Engineer: The target is ATP synthase subunit delta from Streptococcus, possibly just one domain of it: MDRKTQALVEQYADSLSQVALEKGLVSEIQEELSTYLTVFKETQLSAYLSSLALAREDKVSLVRNLEEFSSHYLKNFFEVILLNERERLIEPIFQAVSDKLVQATREFPVTVTTTVPLTQEQKERILKLSHQKFEINAQDIIEDFDDSIIGGFVLKANNKIIDTSIRSQLQQLKNNLK

The starting design is a 67-residue minibinder: SRAIRRMFQILLNVARVYLKDAQDRVRRYKAQNGDGGDPEISQKIADNETMAAFYAEFVARDERLLA

Here is the predicted structure of the unmutated complex.
């Protein structure tokens, strides 16, 4: 892919990636892109859309039939691509968005709720646990203090939670006695 | 997935229409050209045979995916 084309792909990919991050739609957009990338790969649709032998209106029709399965954000994105006659670039653009969103989620910080400040050794163990349990590569911890947990810790990252607090354990005991 | 298979079906249906249209154009141009003497019509035949080959390959792939 030449330098001019790579720049266009990057420009489009930055645009959708930023919308997904700003609107909190990362998971939703990732799922939609996975579906479309599967269809493009299995059908070889990109080769069709890149062909100079085929009428543009036929290519546009194929894309518009597919965009009906998408959210408003992705549908609008398809229409911007079609307006600029860039339908041949849809697959590499979607792949670039998917890659950017994966990278962004890998660097999510871990939020840790405790009753007391963490030691450096505790921070290192928490990061290791988060990498194993949340499948992320977090380098930063955000400490949050909440005496209502009584003891232990609560880890949050990437829409996942591990709650080892005494509050949770007592709640579980209470539920089991009923 | 159901969405993916439905997309395959839509792409197949559209590609079948385009294949038929390209094949019909080839037949019409061949009838107009008779013994093959008009180079402009001969080029249109070649162009539409190329289009038909593209659509046919796409149809075949989508049929395999839906089988």
């Amino acid at each position: 892919m030449d330098r001019k084309t790579q720049a266009l792909v990057e420009q489009y990919a930055d645009s959708l990636s930023q919308v997904a991050l700003e609107k909190g739609l990362v998971s939703e957009i990732q799922e939609e892109l996975s579906t479309y990338l599967t269809v493009f790969k299995e059908t070889q649709l990109s080769a069709y859309l890149s062909s100079l032998a085929l009428a543009r209106e036929d290519k546009v029709s194929l894309v518009r039939n597919l965009e009906e399965f998408s959210s408003h954000y992705l549908k609008n994105f398809f229409e911007v691509i079609l307006l600029n006659e860039r339908e041949r670039l849809i697959e590499p653009i979607f792949q670039a968005v998917s890659d950017k969103l994966v990278q962004a989620t890998r660097e999510f910080p871990v939020t840790v709720t405790t009753t007391v400040p963490l030691t450096q050794e505790q921070k290192e163990r928490i990061l290791k646990l988060s990498h194993q349990k949340f499948e992320i590569n977090a380098q930063d911890i955000i400490e949050d203090f909440d005496d209502s947990i009584i003891g232990g810790f609560v880890l949050k990252a990437n829409n996942k939670i591990i709650d080892t607090s005494i509050r949770s354990q007592l709640q579980q005991l209470k539920n089991n006695l009923k | 997935s159901r969405a993916i298979r439905r997309m395959f079906q839509i792409l197949l249906n559209v590609a079948r229409v385009y294949l038929k249209d390209a094949q019909d154009r080839v037949r019409r141009y061949k009838a107009q050209n008779g013994d093959g003497g008009d180079p402009e019509i001969s080029q249109k035949i070649a162009d539409n045979e190329t289009m038909a080959a593209f659509y046919a390959e796409f149809v075949a792939r989508d049929e395999r995916l839906l089988a």

Where do they meet?

Analyst: On a mostly helical surface. The binder's first helix lays I4, M7, F8, I10, L11 and V14 across a patch that includes the target's V39, L62, L66 and F69. Its second helix covers the target's T43, Y48, L54 and D58. All structures and outcomes here come from computational prediction, with no measurement behind them.

Engineer: In the first helix, binder R6 rests against the target's F69. Does R to I at position 6 compromise recognition?

Analyst: Yes, predicted recognition is severely compromised, so the start remains the reference, our best design so far. The variant cannot be placed reliably on the target. A short, branched hydrophobe may suit this helical position less than a long polar side chain.

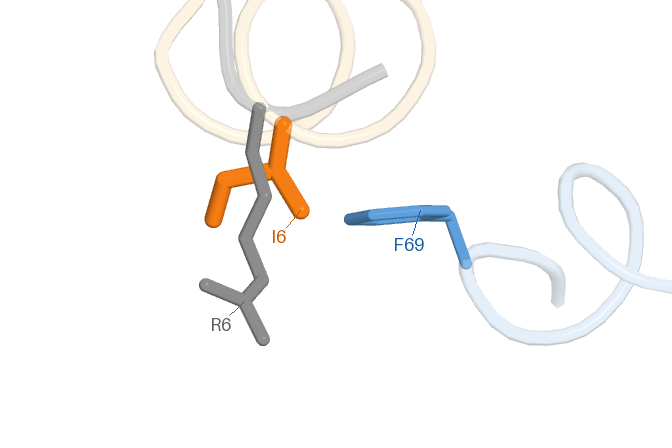
R to I at position 6, overlaid on the reference pose near target F69, with the old side chain gray, the new one orange and target residues blue. Dashes in these pictures mark polar contacts in a single prediction; the text goes by what most predictions agree on, which may be fewer bonds.

Engineer: Binder A3 has no stable target contact. After A to L at position 3, is binding more or less avid?

Analyst: Less avid, the prediction suggests. The leucine reaches the target's T35 and F69, while binder L11 and M51 pick up target T43 and A53, respectively. These added contacts do not explain the decline, and alanine stays.

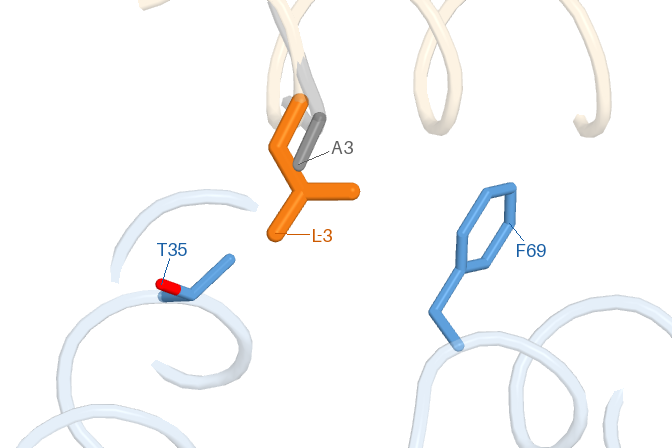
A to L at position 3, with target T35 and F69.

Engineer: In the second helix, binder R61 touches target T43 and Q44, and binder L65 touches target E42 and T43. Evaluate R to F at position 61 with L to I at position 65.

Analyst: This design probably underperforms the reference by a wide margin. No dependable binding arrangement emerges. Phenylalanine may be a poor partner for that polar stretch, but the two mutations cannot be judged separately.

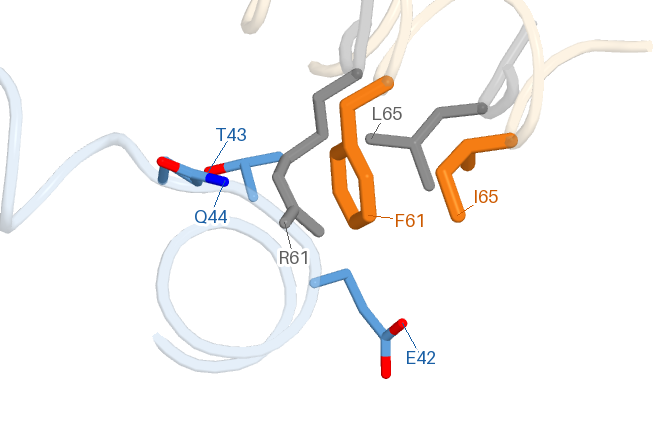
R to F at position 61 and L to I at position 65, with target E42, T43 and Q44.

Engineer: Binder Y18 lies against target D58 and hydrogen-bonds to target S61, while binder D62 only grazes target T43. Does Y to F at position 18, with D to S at position 62, compromise recognition?

Analyst: No, predicted recognition improves greatly, and both mutations enter the reference. F18 fits against the target's D58, S61 and L62, while binder S62 makes no lasting contact. Binder V14 gains target N65, binder E57 hydrogen-bonds to target Y48, and binder F54 leaves target S51. The ring may settle better without its hydroxyl, or removing an acid near the interface may help; neither mutation can take the credit alone.

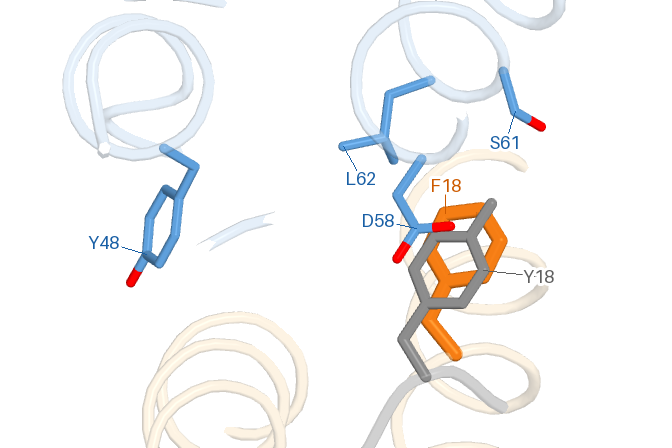
Y to F at position 18, with target Y48, D58, S61 and L62.

Engineer: Binder F54 now touches the target's Y48 and its loop residues A53 and L54. After F to L at position 54, does the design bind more or less avidly?

Analyst: More avidly, by prediction, making this the new reference. The leucine keeps target Y48 and L54 and gives up A53. A smaller, more flexible hydrophobe plausibly fits more comfortably beside the loop.

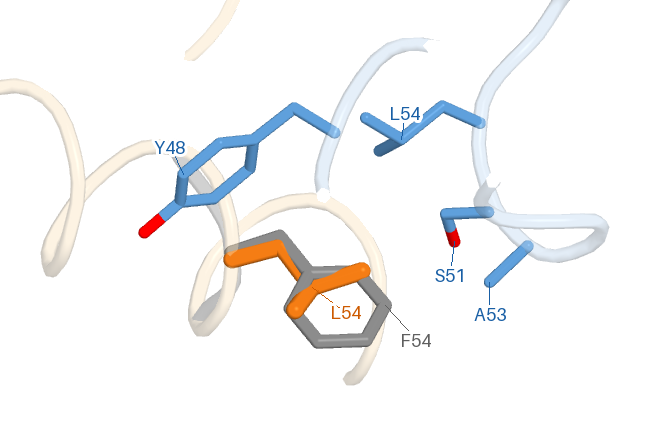
F to L at position 54, with target Y48, S51, A53 and L54.

Engineer: Binder V14 sits against target L62 and N65, and binder L54 against target Y48 and L54. How does V to W at position 14, with L to V at position 54, compare?

Analyst: It probably falls far below the reference. W14 touches and hydrogen-bonds to target N65 but loses L62, while V54 keeps the same partners. Target L45 trades binder F58 for L11, and target Y48 loses hydrogen bonds from binder E57 and R61. Tryptophan's bulk or valine's shorter reach could be shifting the helices.

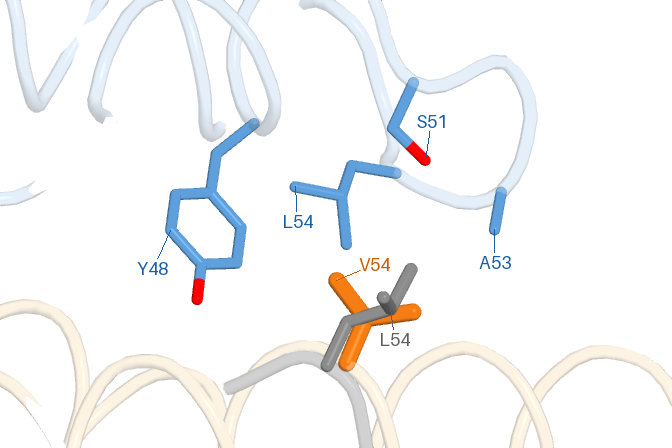
L to V at position 54, with target Y48, S51, A53 and L54.

Engineer: Binder Y55 contacts target L54 and D58, hydrogen-bonding to the latter. Does Y to M at position 55 compromise recognition?

Analyst: Yes, modelled recognition suffers badly. Methionine retains only target L54. Binder F18 also loses target S61, the two chains' L54 residues separate, and binder R61 loses its bond to target Y48. The tyrosine's link to D58 may hold the surrounding interface in register.

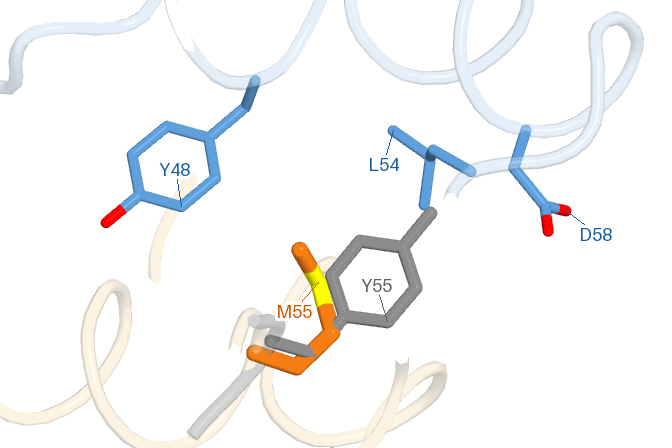
Y to M at position 55, with target Y48, L54 and D58.

Engineer: The reference still has Y55, then, bonded to target D58. After Y to F at position 55, is binding more or less avid?

Analyst: Much less avid in the prediction, which finds no trustworthy placement. Only the hydroxyl is removed, so its hydrogen bond to the target's carboxylate is probably what both replacements lack.

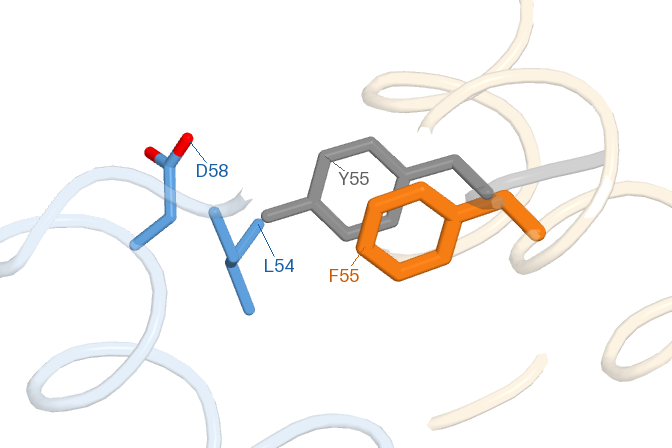
Y to F at position 55, with target L54 and D58.

Engineer: Binder E57 hydrogen-bonds to target Y48, and binder F58 nestles among target T43, L45 and Y48. Evaluate E to G at position 57 with F to T at position 58.

Analyst: The design probably trails the reference by a long way, and its position on the target is uncertain. Glycine can destabilize a helix, and threonine fills much less space than a ring, so either could contribute.

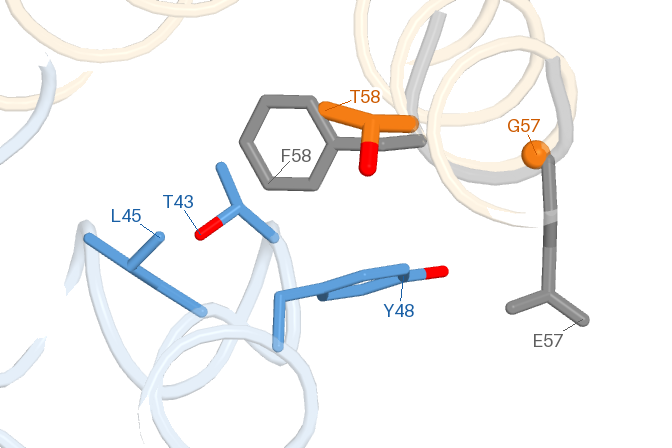
E to G at position 57 and F to T at position 58, overlaid on the reference pose with target T43, L45 and Y48.

Engineer: Binder R61 lies along target T43 and Q44 and hydrogen-bonds to target Y48. Does R to L at position 61 compromise recognition?

Analyst: Yes, computed recognition drops sharply, leaving no reliable contacts to read. Leucine's side chain cannot hydrogen-bond, nor can the phenylalanine tried earlier, which suggests that this position needs arginine's reach and polar tip.

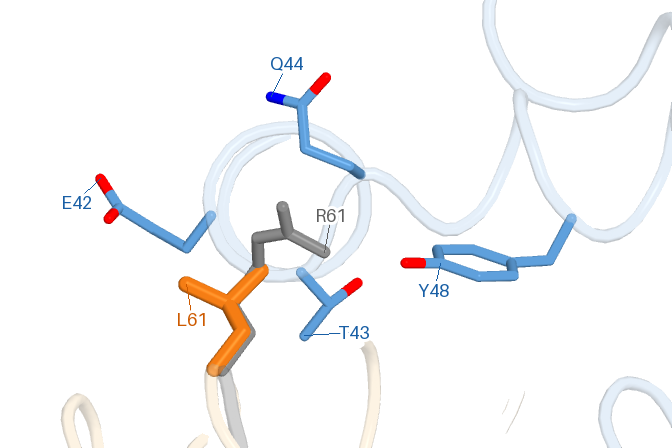
R to L at position 61, overlaid on the reference pose with target E42, T43, Q44 and Y48.

Engineer: Back to binder E57 and its hydrogen bond with target Y48. After E to F at position 57, does the design bind more or less avidly?

Analyst: Less avidly, as modelled. The ring merely brushes Y48, and binder R61 moves its hydrogen bond from that tyrosine to the backbone of target E42. An aromatic neighbour apparently cannot replace the polar bonds around Y48.

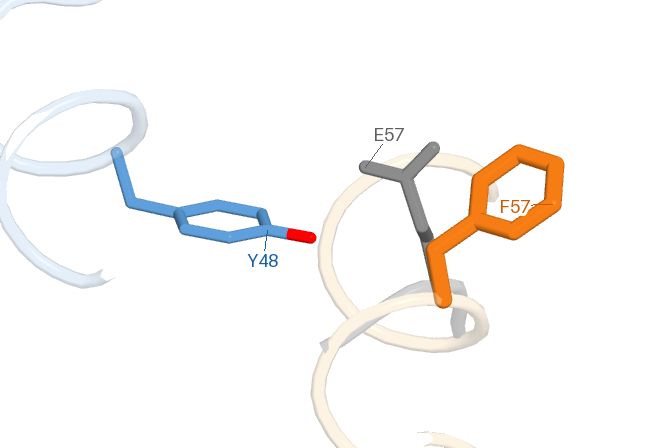
E to F at position 57, with target Y48.

Engineer: Evaluate Q in place of the ring that meets target T43, L45 and Y48: F to Q at binder position 58.

Analyst: It probably does far worse than the reference. The binder adopts a different pose, in which the glutamine has no consistent target contact. This single mutation suggests that the ring is a hydrophobic anchor.

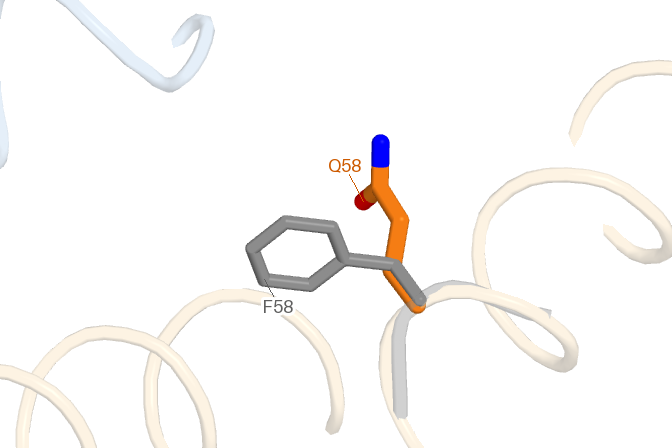
F to Q at position 58, with the reference binder overlaid on the new pose and no target residue close enough to draw.

Engineer: Binder R6 still leans on target F69. Does R to E at position 6 compromise recognition?

Analyst: No, predicted recognition is essentially unaffected, and the reference keeps arginine. Glutamate also lies against F69, so positive charge seems unnecessary. Both residues offer a flexible stem and a polar end, unlike isoleucine, although that mutation is judged on the starting design.

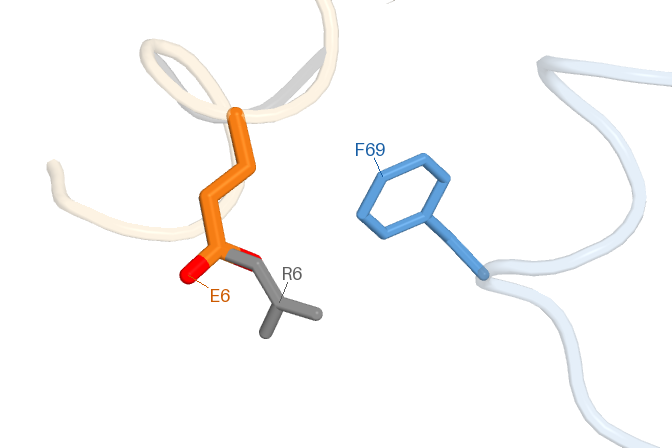
R to E at position 6, with target F69.

Engineer: In this reference, binder A3 just skims target T35. After A to L at position 3 here, is binding more or less avid?

Analyst: Apparently neither; predicted binding looks unchanged, so alanine remains. Leucine again reaches target T35 and F69. Its effect seems to depend on the rest of the binder, but the extra contact helps in neither setting.

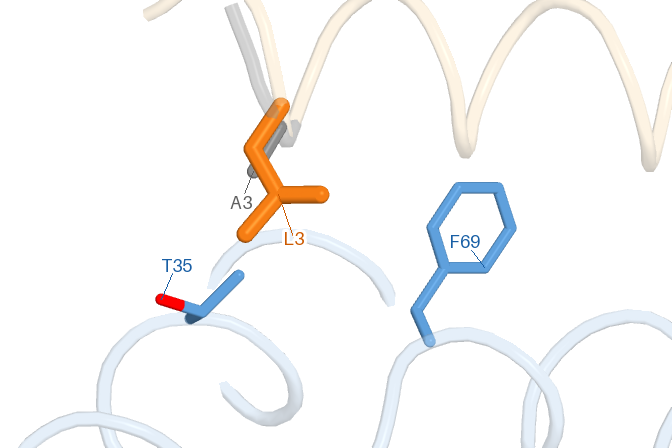
A to L at position 3, with target T35 and F69.

Engineer: Binder I4 touches target T38 and V39, and binder F18 touches target D58, S61 and L62. Evaluate I to V at position 4 with F to K at position 18.

Analyst: It probably underperforms the reference. V4 keeps both partners and adds target T35. K18 forms a salt bridge with target D58 but loses S61 and L62. The charge pair may not repay the lost ring packing, though valine could share responsibility.

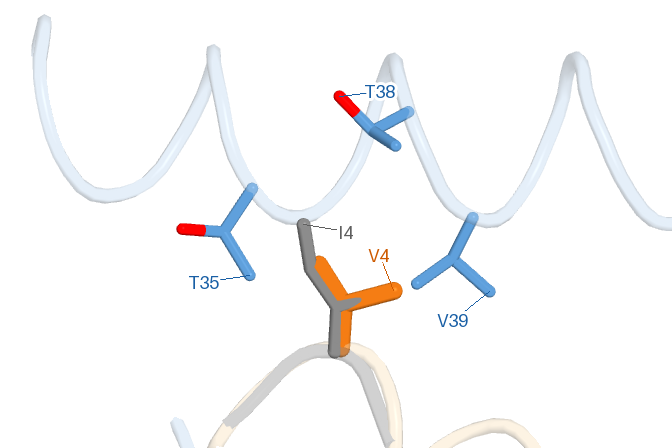
I to V at position 4, with target T35, T38 and V39.

Engineer: Which design ranks highest overall?

Analyst: The one carrying Y to F at position 18, F to L at position 54 and D to S at position 62. It ranks far above the start, with a confidently predicted interface: SRAIRRMFQILLNVARVFLKDAQDRVRRYKAQNGDGGDPEISQKIADNETMAALYAEFVARSERLLA

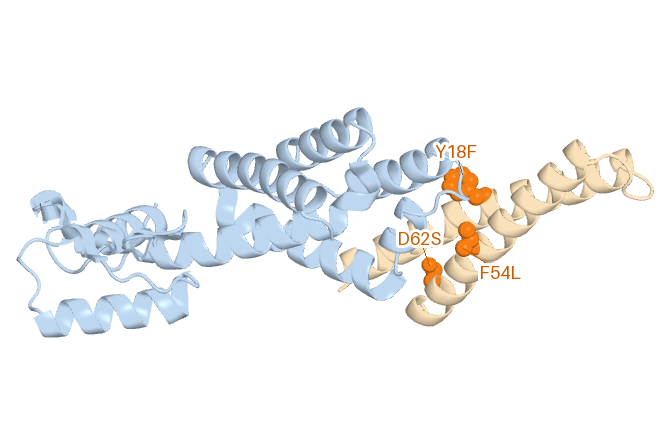
The whole final complex, with the target pale blue, the binder pale orange and the side chains that differ from the start as orange spheres.

Engineer: What does this target want from a binder?

Analyst: The predictions favor a hydrophobic first-helix face, with binder I4, M7, F8, I10, L11, V14 and F18, although that rests on contacts and paired mutations. Evidence is firmer on the second helix: leucine at 54 beside the target's loop, tyrosine at 55 to bond with target D58, phenylalanine at 58 as an anchor, and polar E57 and R61 to bond with target Y48.

They disfavor replacing those hydrogen-bonding side chains with hydrophobes, making binder position 58 polar, or putting isoleucine at 6, where either charge is tolerated. Added bulk at position 3 brings more contact but no expected gain in binding.